Researcher: The target is the ribonuclease P protein component from an unclassified Ferrovum: MANEKSFVGCDFNAVLARRCGKRGKLFRLFALPNGLDYGRFGQTVAKKICPKAVSRNYMKRVTRQLFRKHASDLMGLDVVLMHQTPFTSFTYNDVALEFEYLVKAIQSCRDLSSI

The starting nanobody, numbered sequentially along its chain, is: DVQLVESGGGLVQAGGSLRLSCAASGFTFSDYIMYWGRQAPGKGREWVSGISRSGTTTAYASSVKGRFTISRDNAKNTLYLQMNNLKPEDTALYYCVKGIPPSRGRRPPYDDSYYWGQGTQVTVSS

Computed backbone of the complex, before any changes:
């Protein structure tokens, strides 16, 4: 818990405007350094991608849990996840593998200099 | 007048170990996330490791995880990197890096920059 908090009222546009993102089959992750001891996590899933609210809530819960699992690796980053493809519990292993890959890939966002 | 002075680099055989230090001054060290970065010959700068302000949370690039350990001593204003099982691809100029200021309120900061020291050379021979 101490190493992870969600944005409340976060401005997703601020994170997206840095243009540091990595794309997989299921997700895009975007990241921006935040100077805090922990990561912050926001996510979105469009209704046209996943029309049923219960399915959207399932997907959000899974990715929130995956964010917590990788919390130390995401320390100091504000992360926005954009869902691209619906998933169910049957495909959880593929979801977890892509999330892990994207967490490794997004580390390059720490090397950006603001000039 | 931020200053970051790295030391502890040198020439070492593959499989060996080095411990880097970074003496920090000109800012309140305990208020900032600190990083190690590196630049290999002919390549851009890359992130190596980071450590929270309290020192309780650490993160590593996948290429060094399990071999490198970042730590800090806030009472001494010093950042460390213990590097074990060194490989030739670890050859680089290693930089101490001061993180951006903590985000205030609910919005992350956008426009602050990292501060990079001058670096200490690590050369790993096969």
């Amino acid at each position: 818990m101490a190493n992870e908090k969600s944005f409340v009222g976060c401005d997703f546009n601020a994170v997206l405007a840095r243009r540091c993102g990595k794309r997989g089959k299921l997700f895009r992750l975007f990241a921006l350094p935040n100077g805090l001891d922990y990561g912050r996590f926001g996510q979105t899933v469009a209704k046209k991608i996943c029309p049923k609210a219960v399915s959207r809530n399932y997907m959000k819960r899974v990715t929130r849990q995956l964010f917590r699992k990788h919390a130390s690796d995401l320390m100091g980053l504000d992360v926005v996840l954009m869902h691209q493809t619906p998933f169910t519990s049957f495909t959880y292993n593929d979801v977890a593998l892509e999330f892990e890959y994207l967490v490794k890939a997004i580390q390059s966002c720490r090397d950006l200099s603001s000039i | 007048d931020v200053q970051l002075v790295e030391s502890g680099g040198g020439l070492v055989q593959a499989g060996g170990s080095l411990r880097l230090s970074c003496a920090a001054s000109g800012f309140t060290f305990s208020d900032y996330i600190m990083y190690w970065g590196r630049q290999a010959p002919g390549k851009g700068r890359e992130w190596v490791s980071g450590i929270s302000r309290s020192g309780t949370t650490t993160a590593y690039a996948s290429s060094v995880k399990g071999r490198f350990t970042i730590s800090r001593d806030n009472a001494k204003n010093t950042l460390y990197l213990q590097m074990n099982n060194l490989k030739p691809e670890d050859t680089a100029l290693y930089y101490c890096v001061k993180g951006i200021p903590p985000s205030r309120g609910r919005r992350p900061p956008y426009d602050d920059s990292y501060y990079w020291g001058q670096g200490t050379q690590v050369t790993v021979s096969s």

Modeller: Every structure and change in binding here is computed, not measured.

Researcher: In the first trial, does the CDR3 swap I100T make the binder bind the target better?

Modeller: No, predicted binding stays about the same. Isoleucine rests against the target's P33 and N34, whereas the smaller, more polar threonine only grazes them and G35. That suggests close hydrophobic contact here is dispensable. The starting design remains the reference, our running best.

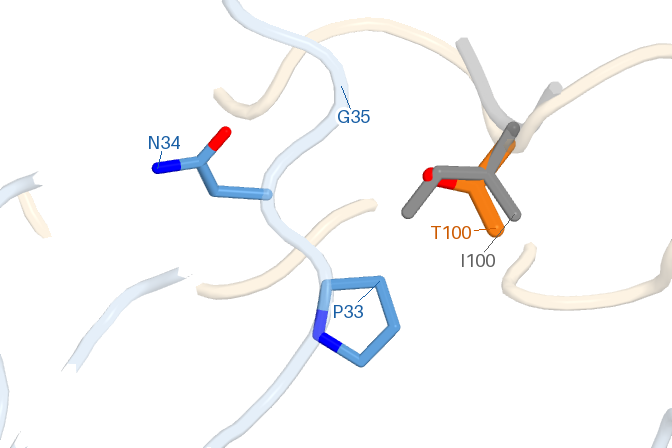
I100T near target P33, N34 and G35, with the old side chain gray, the new one orange and target residues blue. The close-ups each come from a single predicted structure, whose polar contacts are dashed; some don't hold up in repeat predictions, and the text doesn't count them.

Researcher: Tell me whether G50V with S52T, both in CDR2, affects binding.

Modeller: It doesn't appear to in the predictions. Valine reaches target M75 and R110, where glycine only brushed M75, and threonine adds M75 to serine's contact with target D37. But the binder's A59 loses target D73, and its Y114 loses packing and a hydrogen bond with target R110. Gains and losses may cancel, and neither swap is kept.

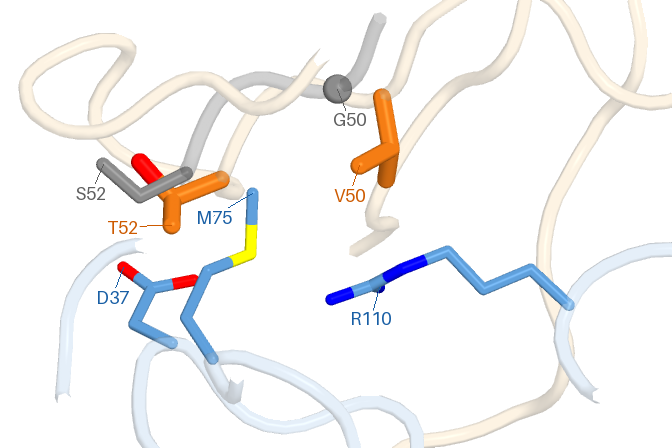
G50V and S52T with target D37, M75 and R110.

Researcher: True or false: compared with the reference, I33L in CDR1 plus I100V in CDR3 changes binding very little.

Modeller: False; predicted binding improves, and this becomes the reference. Leucine lies against target G35 and L36, as isoleucine did, and valine keeps target P33 and N34. The binder's A59 and P108 actually lose contacts, so the contacts don't explain the gain. Different hydrophobic shapes may suit this stretch better, but neither swap can take the credit alone.

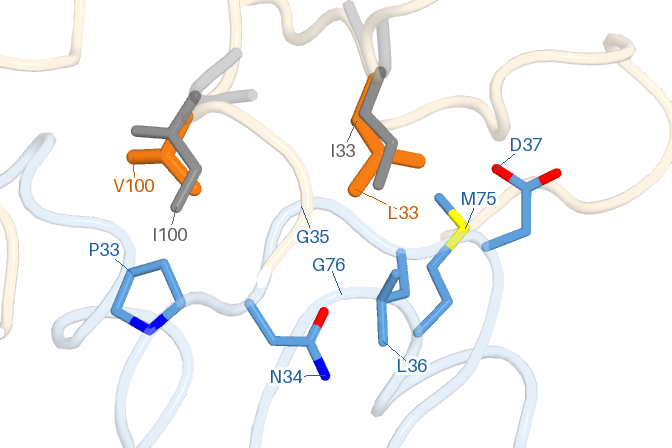
I33L and I100V with target P33 to D37, M75 and G76.

Researcher: Assess whether the CDR3 variant Y114W is likely to gain or lose affinity.

Modeller: Likely neither; affinity is predicted to hold. Both rings sit against target P33, R110, D111 and L112. Tryptophan lacks tyrosine's hydrogen bond to the backbone of target R110, so that bond seems expendable. The reference keeps Y114.

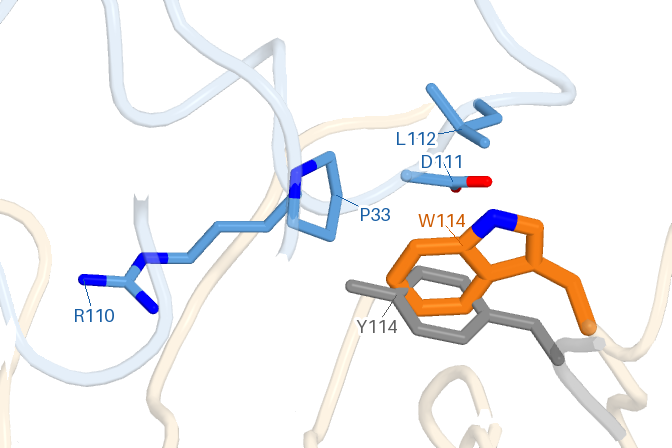
Y114W with target P33, R110, D111 and L112.

Researcher: Does P102I, also in CDR3, leave binding unchanged?

Modeller: No, predicted binding goes down, so proline stays. It only skims target N34, G35 and L36. Isoleucine makes firmer contact with L36, but the neighbouring binder residue S103 loses its hydrogen bond to target R40. Proline restricts the backbone, and may be holding the loop in shape for that bond.

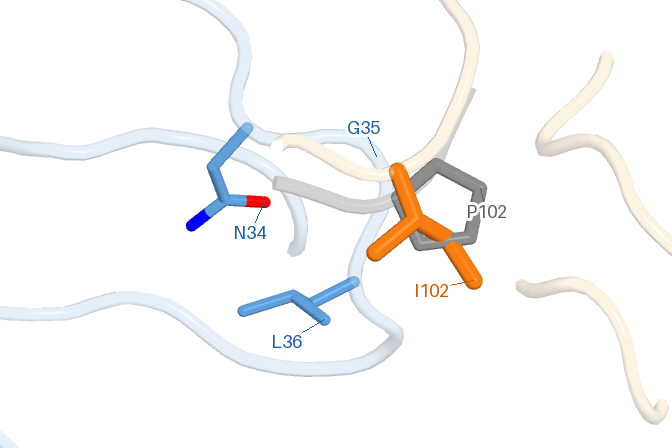
P102I with target N34, G35 and L36.

Researcher: Does T57D in CDR2 improve complementarity with the target?

Modeller: No, modelled binding worsens, and the swap is dropped. Threonine nestles against target S72 and M75, while aspartate has only glancing contact with M75 and D37. Lost packing is a likely cause, and a negative charge near the target's D37 may add to it.

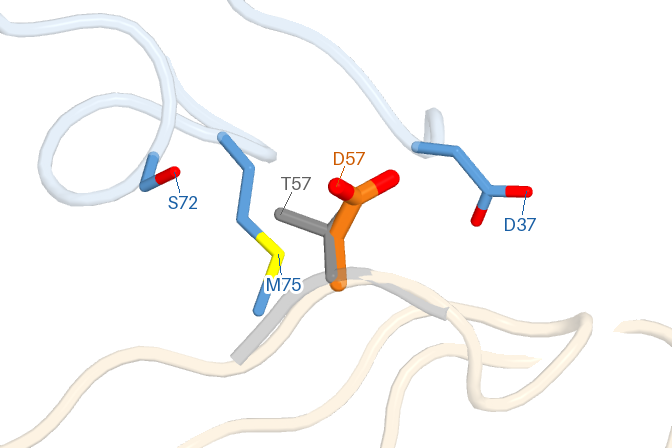
T57D with target D37, S72 and M75.

Researcher: Does T57L make it bind better?

Modeller: No, it is predicted to bind worse, so T57 stays. Leucine keeps target M75 but loses S72, and the binder's Y114 loses target D111. Since an uncharged replacement also does worse, charge can't be the whole story at this position. Threonine's compact shape probably suits the space between S72 and M75.

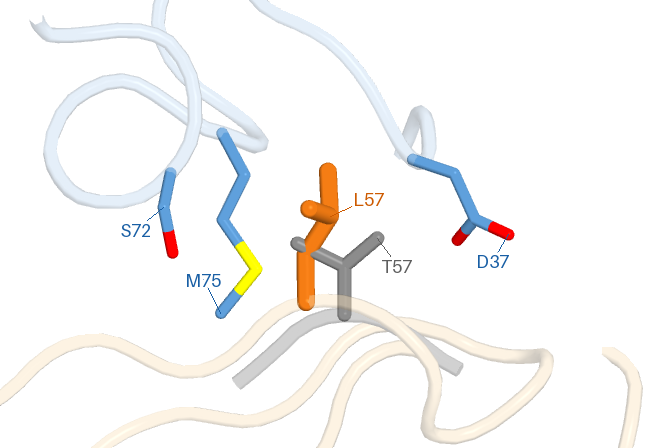
T57L with target D37, S72 and M75.

Researcher: Tell me whether Y110R with Y114P, in the binder's CDR3, affects binding.

Modeller: It seems to: predicted binding improves, giving a new reference. Binder position 110 scarcely reaches target R18 with either side chain. At 114, proline gives up tyrosine's hydrogen bond and its contacts with target P33 and R110 to L112, resting on S113 instead. Meanwhile, the binder's R106 gains target G9, and its P108 gains target A14 and L32. The loop may settle more favorably, though the swaps' contributions can't be separated.

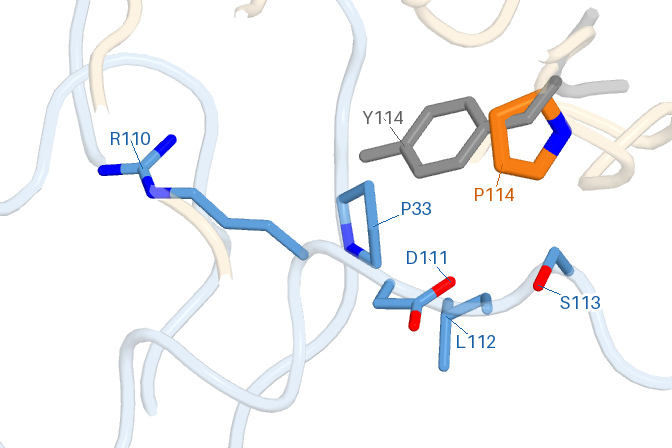
Y114P with target P33 and R110 to S113.

Researcher: True or false: V100L with R106L, both in CDR3, changes binding very little.

Modeller: False; predicted binding deteriorates, and the binder shifts on the target. Position 100 trades target P33 for I115, and L106 has no stable contact where arginine lay against target G9. The binder's Y35 also loses target R110, its P108 loses target A14, and its S103 loses the bond to target R40. Either swap could be responsible, and both are discarded.

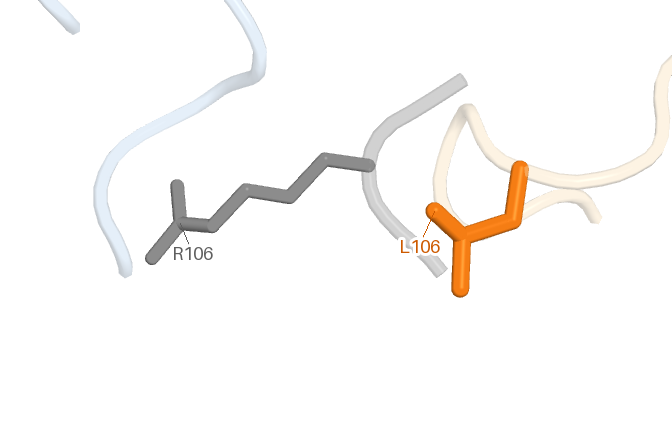
R106L, with the old binder laid onto the new pose and no target residue near enough to draw.

Researcher: Assess whether A59M, in CDR2, is likely to gain or lose affinity.

Modeller: It is predicted to gain, and becomes the reference. Alanine hardly reaches target S72, D73 and M75, whereas methionine packs against target M75 and R110. Its long, flexible, nonpolar side chain plausibly fills spare room there. The binder also gains hydrogen bonds from Y35 to target R110, from W47 to the backbone of target Q107, and from R106 to the backbone of target C10. These seem to outweigh lost packing on target K104 and D111.

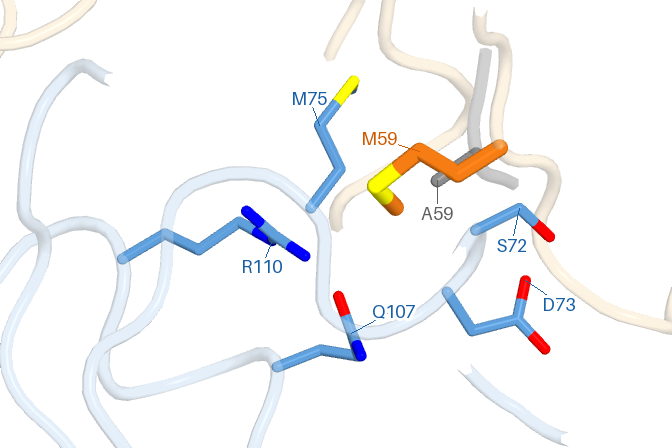
A59M with target S72, D73, M75, Q107 and R110.

Researcher: Does T57W in CDR2 with P108L in CDR3 leave binding unchanged?

Modeller: No, predicted binding falls sharply, and neither is kept. Tryptophan leaves threonine's partners, target S72 and M75, for G35, G76 and a hydrogen bond to the L36 backbone. Leucine loses proline's contact with target L32 and merely brushes R18. A bulky ring and a loosened loop could both contribute.

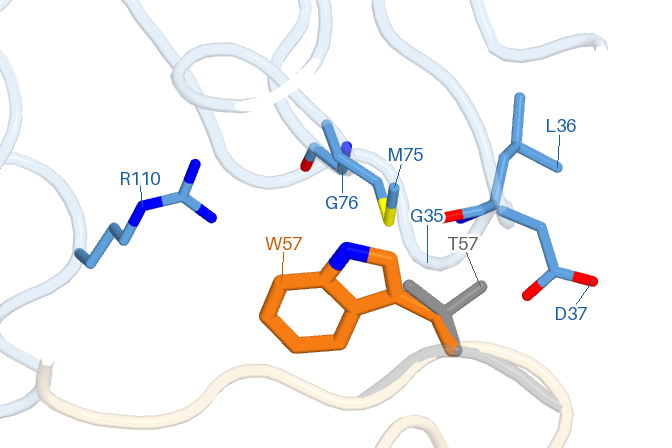
T57W with target G35 to D37, M75, G76 and R110, with the old binder laid onto the new pose.

Researcher: Does L33A in CDR1 with P109A in CDR3 improve complementarity?

Modeller: No, computed binding is far worse and the pose moves, so the reference stands. Leucine spans target G35, L36, D37 and M75, but alanine retains only D37. Position 109 goes from faint contact with target P33 and N34 to nothing steady. The binder's Y35 abandons target R110 for G35 and L36, and its W47 loses the bond to target Q107. Removing leucine's bulk may unseat the binder, though losing proline's stiffness could matter too.

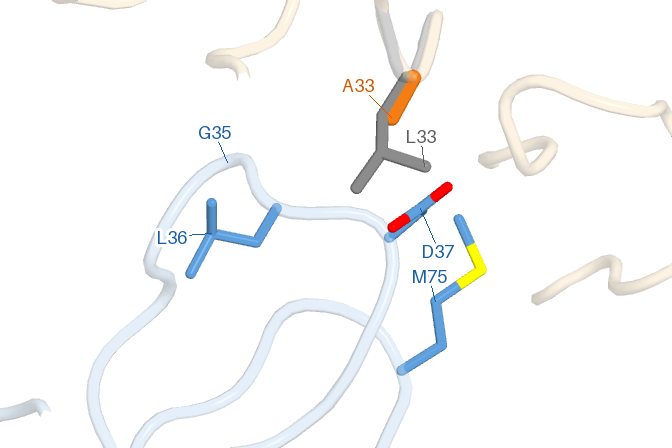
L33A with target G35, L36, D37 and M75, with the old binder laid onto the new pose.

Researcher: Does T57K in CDR2 with R106H in CDR3 make it bind better?

Modeller: No, it is expected to bind worse, so both are dropped. Lysine keeps target M75 and hydrogen-bonds to the D37 backbone, but like the earlier replacements for threonine it loses S72. The shorter histidine lies against target F7, giving up arginine's contact with G9 and its bond to the C10 backbone. Either loss might account for the decline.

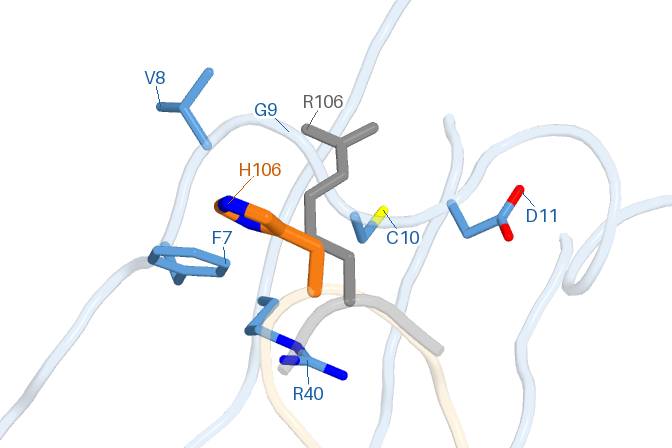
R106H with target F7 to D11 and R40.

Researcher: Tell me whether the binder's T58S in CDR2 with its D111T in CDR3 affects binding.

Modeller: It doesn't appear to; predicted binding is about level. Threonine and serine at 58 both just skim target S72, and binder position 111 has no lasting contact either way. That probably explains the tolerance. The reference is unchanged.

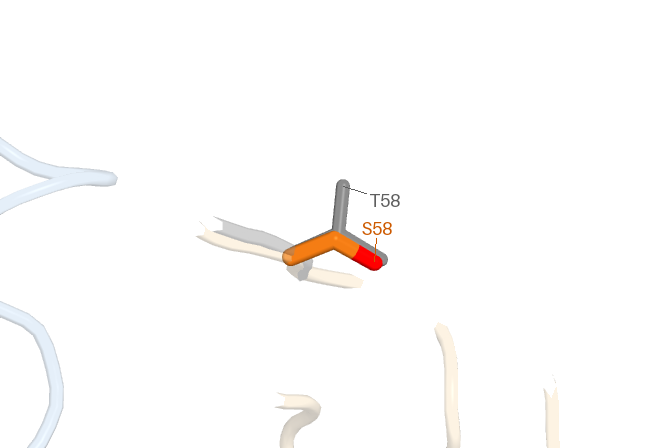
T58S, with no target residue near enough to draw.

Researcher: True or false: Y35R in CDR1 with S52V in CDR2 changes binding very little.

Modeller: False; predicted binding deteriorates greatly, and neither is kept. In the reference, Y35 packs against and hydrogen-bonds to target R110, while S52 sits against target D37. The variant can't be placed reliably, so its contacts are unknown. Arginine facing arginine could repel, and nonpolar valine may suit aspartate poorly, but both explanations are conjecture.

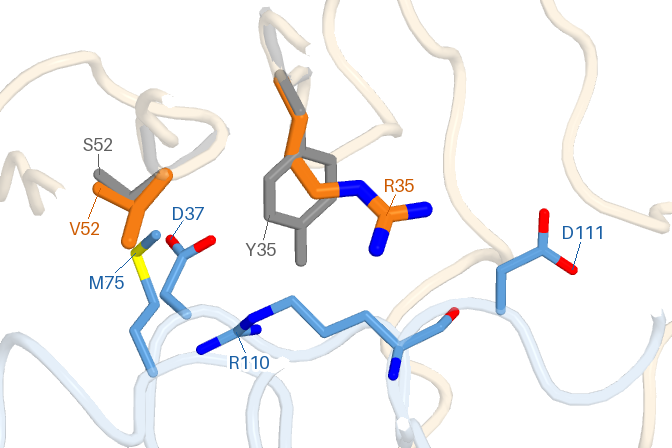
Y35R and S52V with target D37, M75, R110 and D111, with the variant laid onto the earlier design's pose.

Researcher: Which design comes out best overall?

Modeller: The one carrying I33L, A59M, I100V, Y110R and Y114P. It is predicted to bind far better than the start, and its interface is modelled with confidence: DVQLVESGGGLVQAGGSLRLSCAASGFTFSDYLMYWGRQAPGKGREWVSGISRSGTTTMYASSVKGRFTISRDNAKNTLYLQMNNLKPEDTALYYCVKGVPPSRGRRPPRDDSPYWGQGTQVTVSS

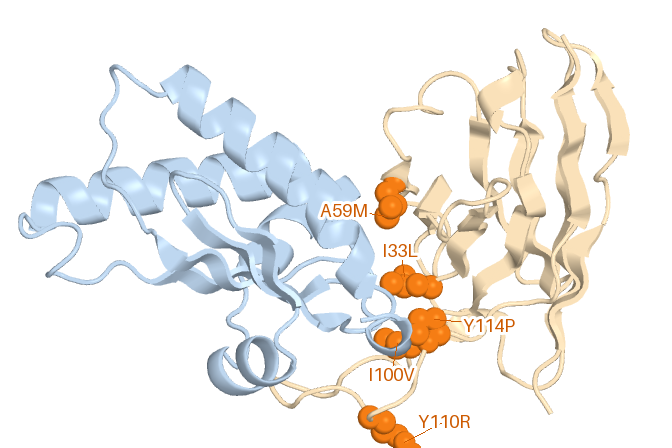
The whole final complex, with the target pale blue, the binder pale orange and side chains that differ from the start as orange spheres.

Researcher: What does this target want from a binder?

Modeller: The predictions favor nonpolar side chains around target M75: leucine at binder position 33, also covering target G35 to D37, and methionine at 59, reaching target R110. The binder's aromatic Y35 and W47 hold the target's Q107 and R110 region. Target D37 is met by the binder's small S52 and a salt bridge from its R53, although R53 was never varied. Position 57 favors compact threonine against target S72 and M75.

In CDR3, the favored arrangement has V100 on target P33, S103 hydrogen-bonding to target N34 and R40, a long R106 reaching the target's C10 backbone, and prolines at 102 and 108. An aromatic ring at 114 appears unnecessary.

The predictions argue against charge or extra bulk at binder position 57 and against replacing P102 with isoleucine. Shrinking L33, replacing Y35, S52 or R106, and removing the prolines at 108 or 109 also look risky, though that evidence comes from paired swaps.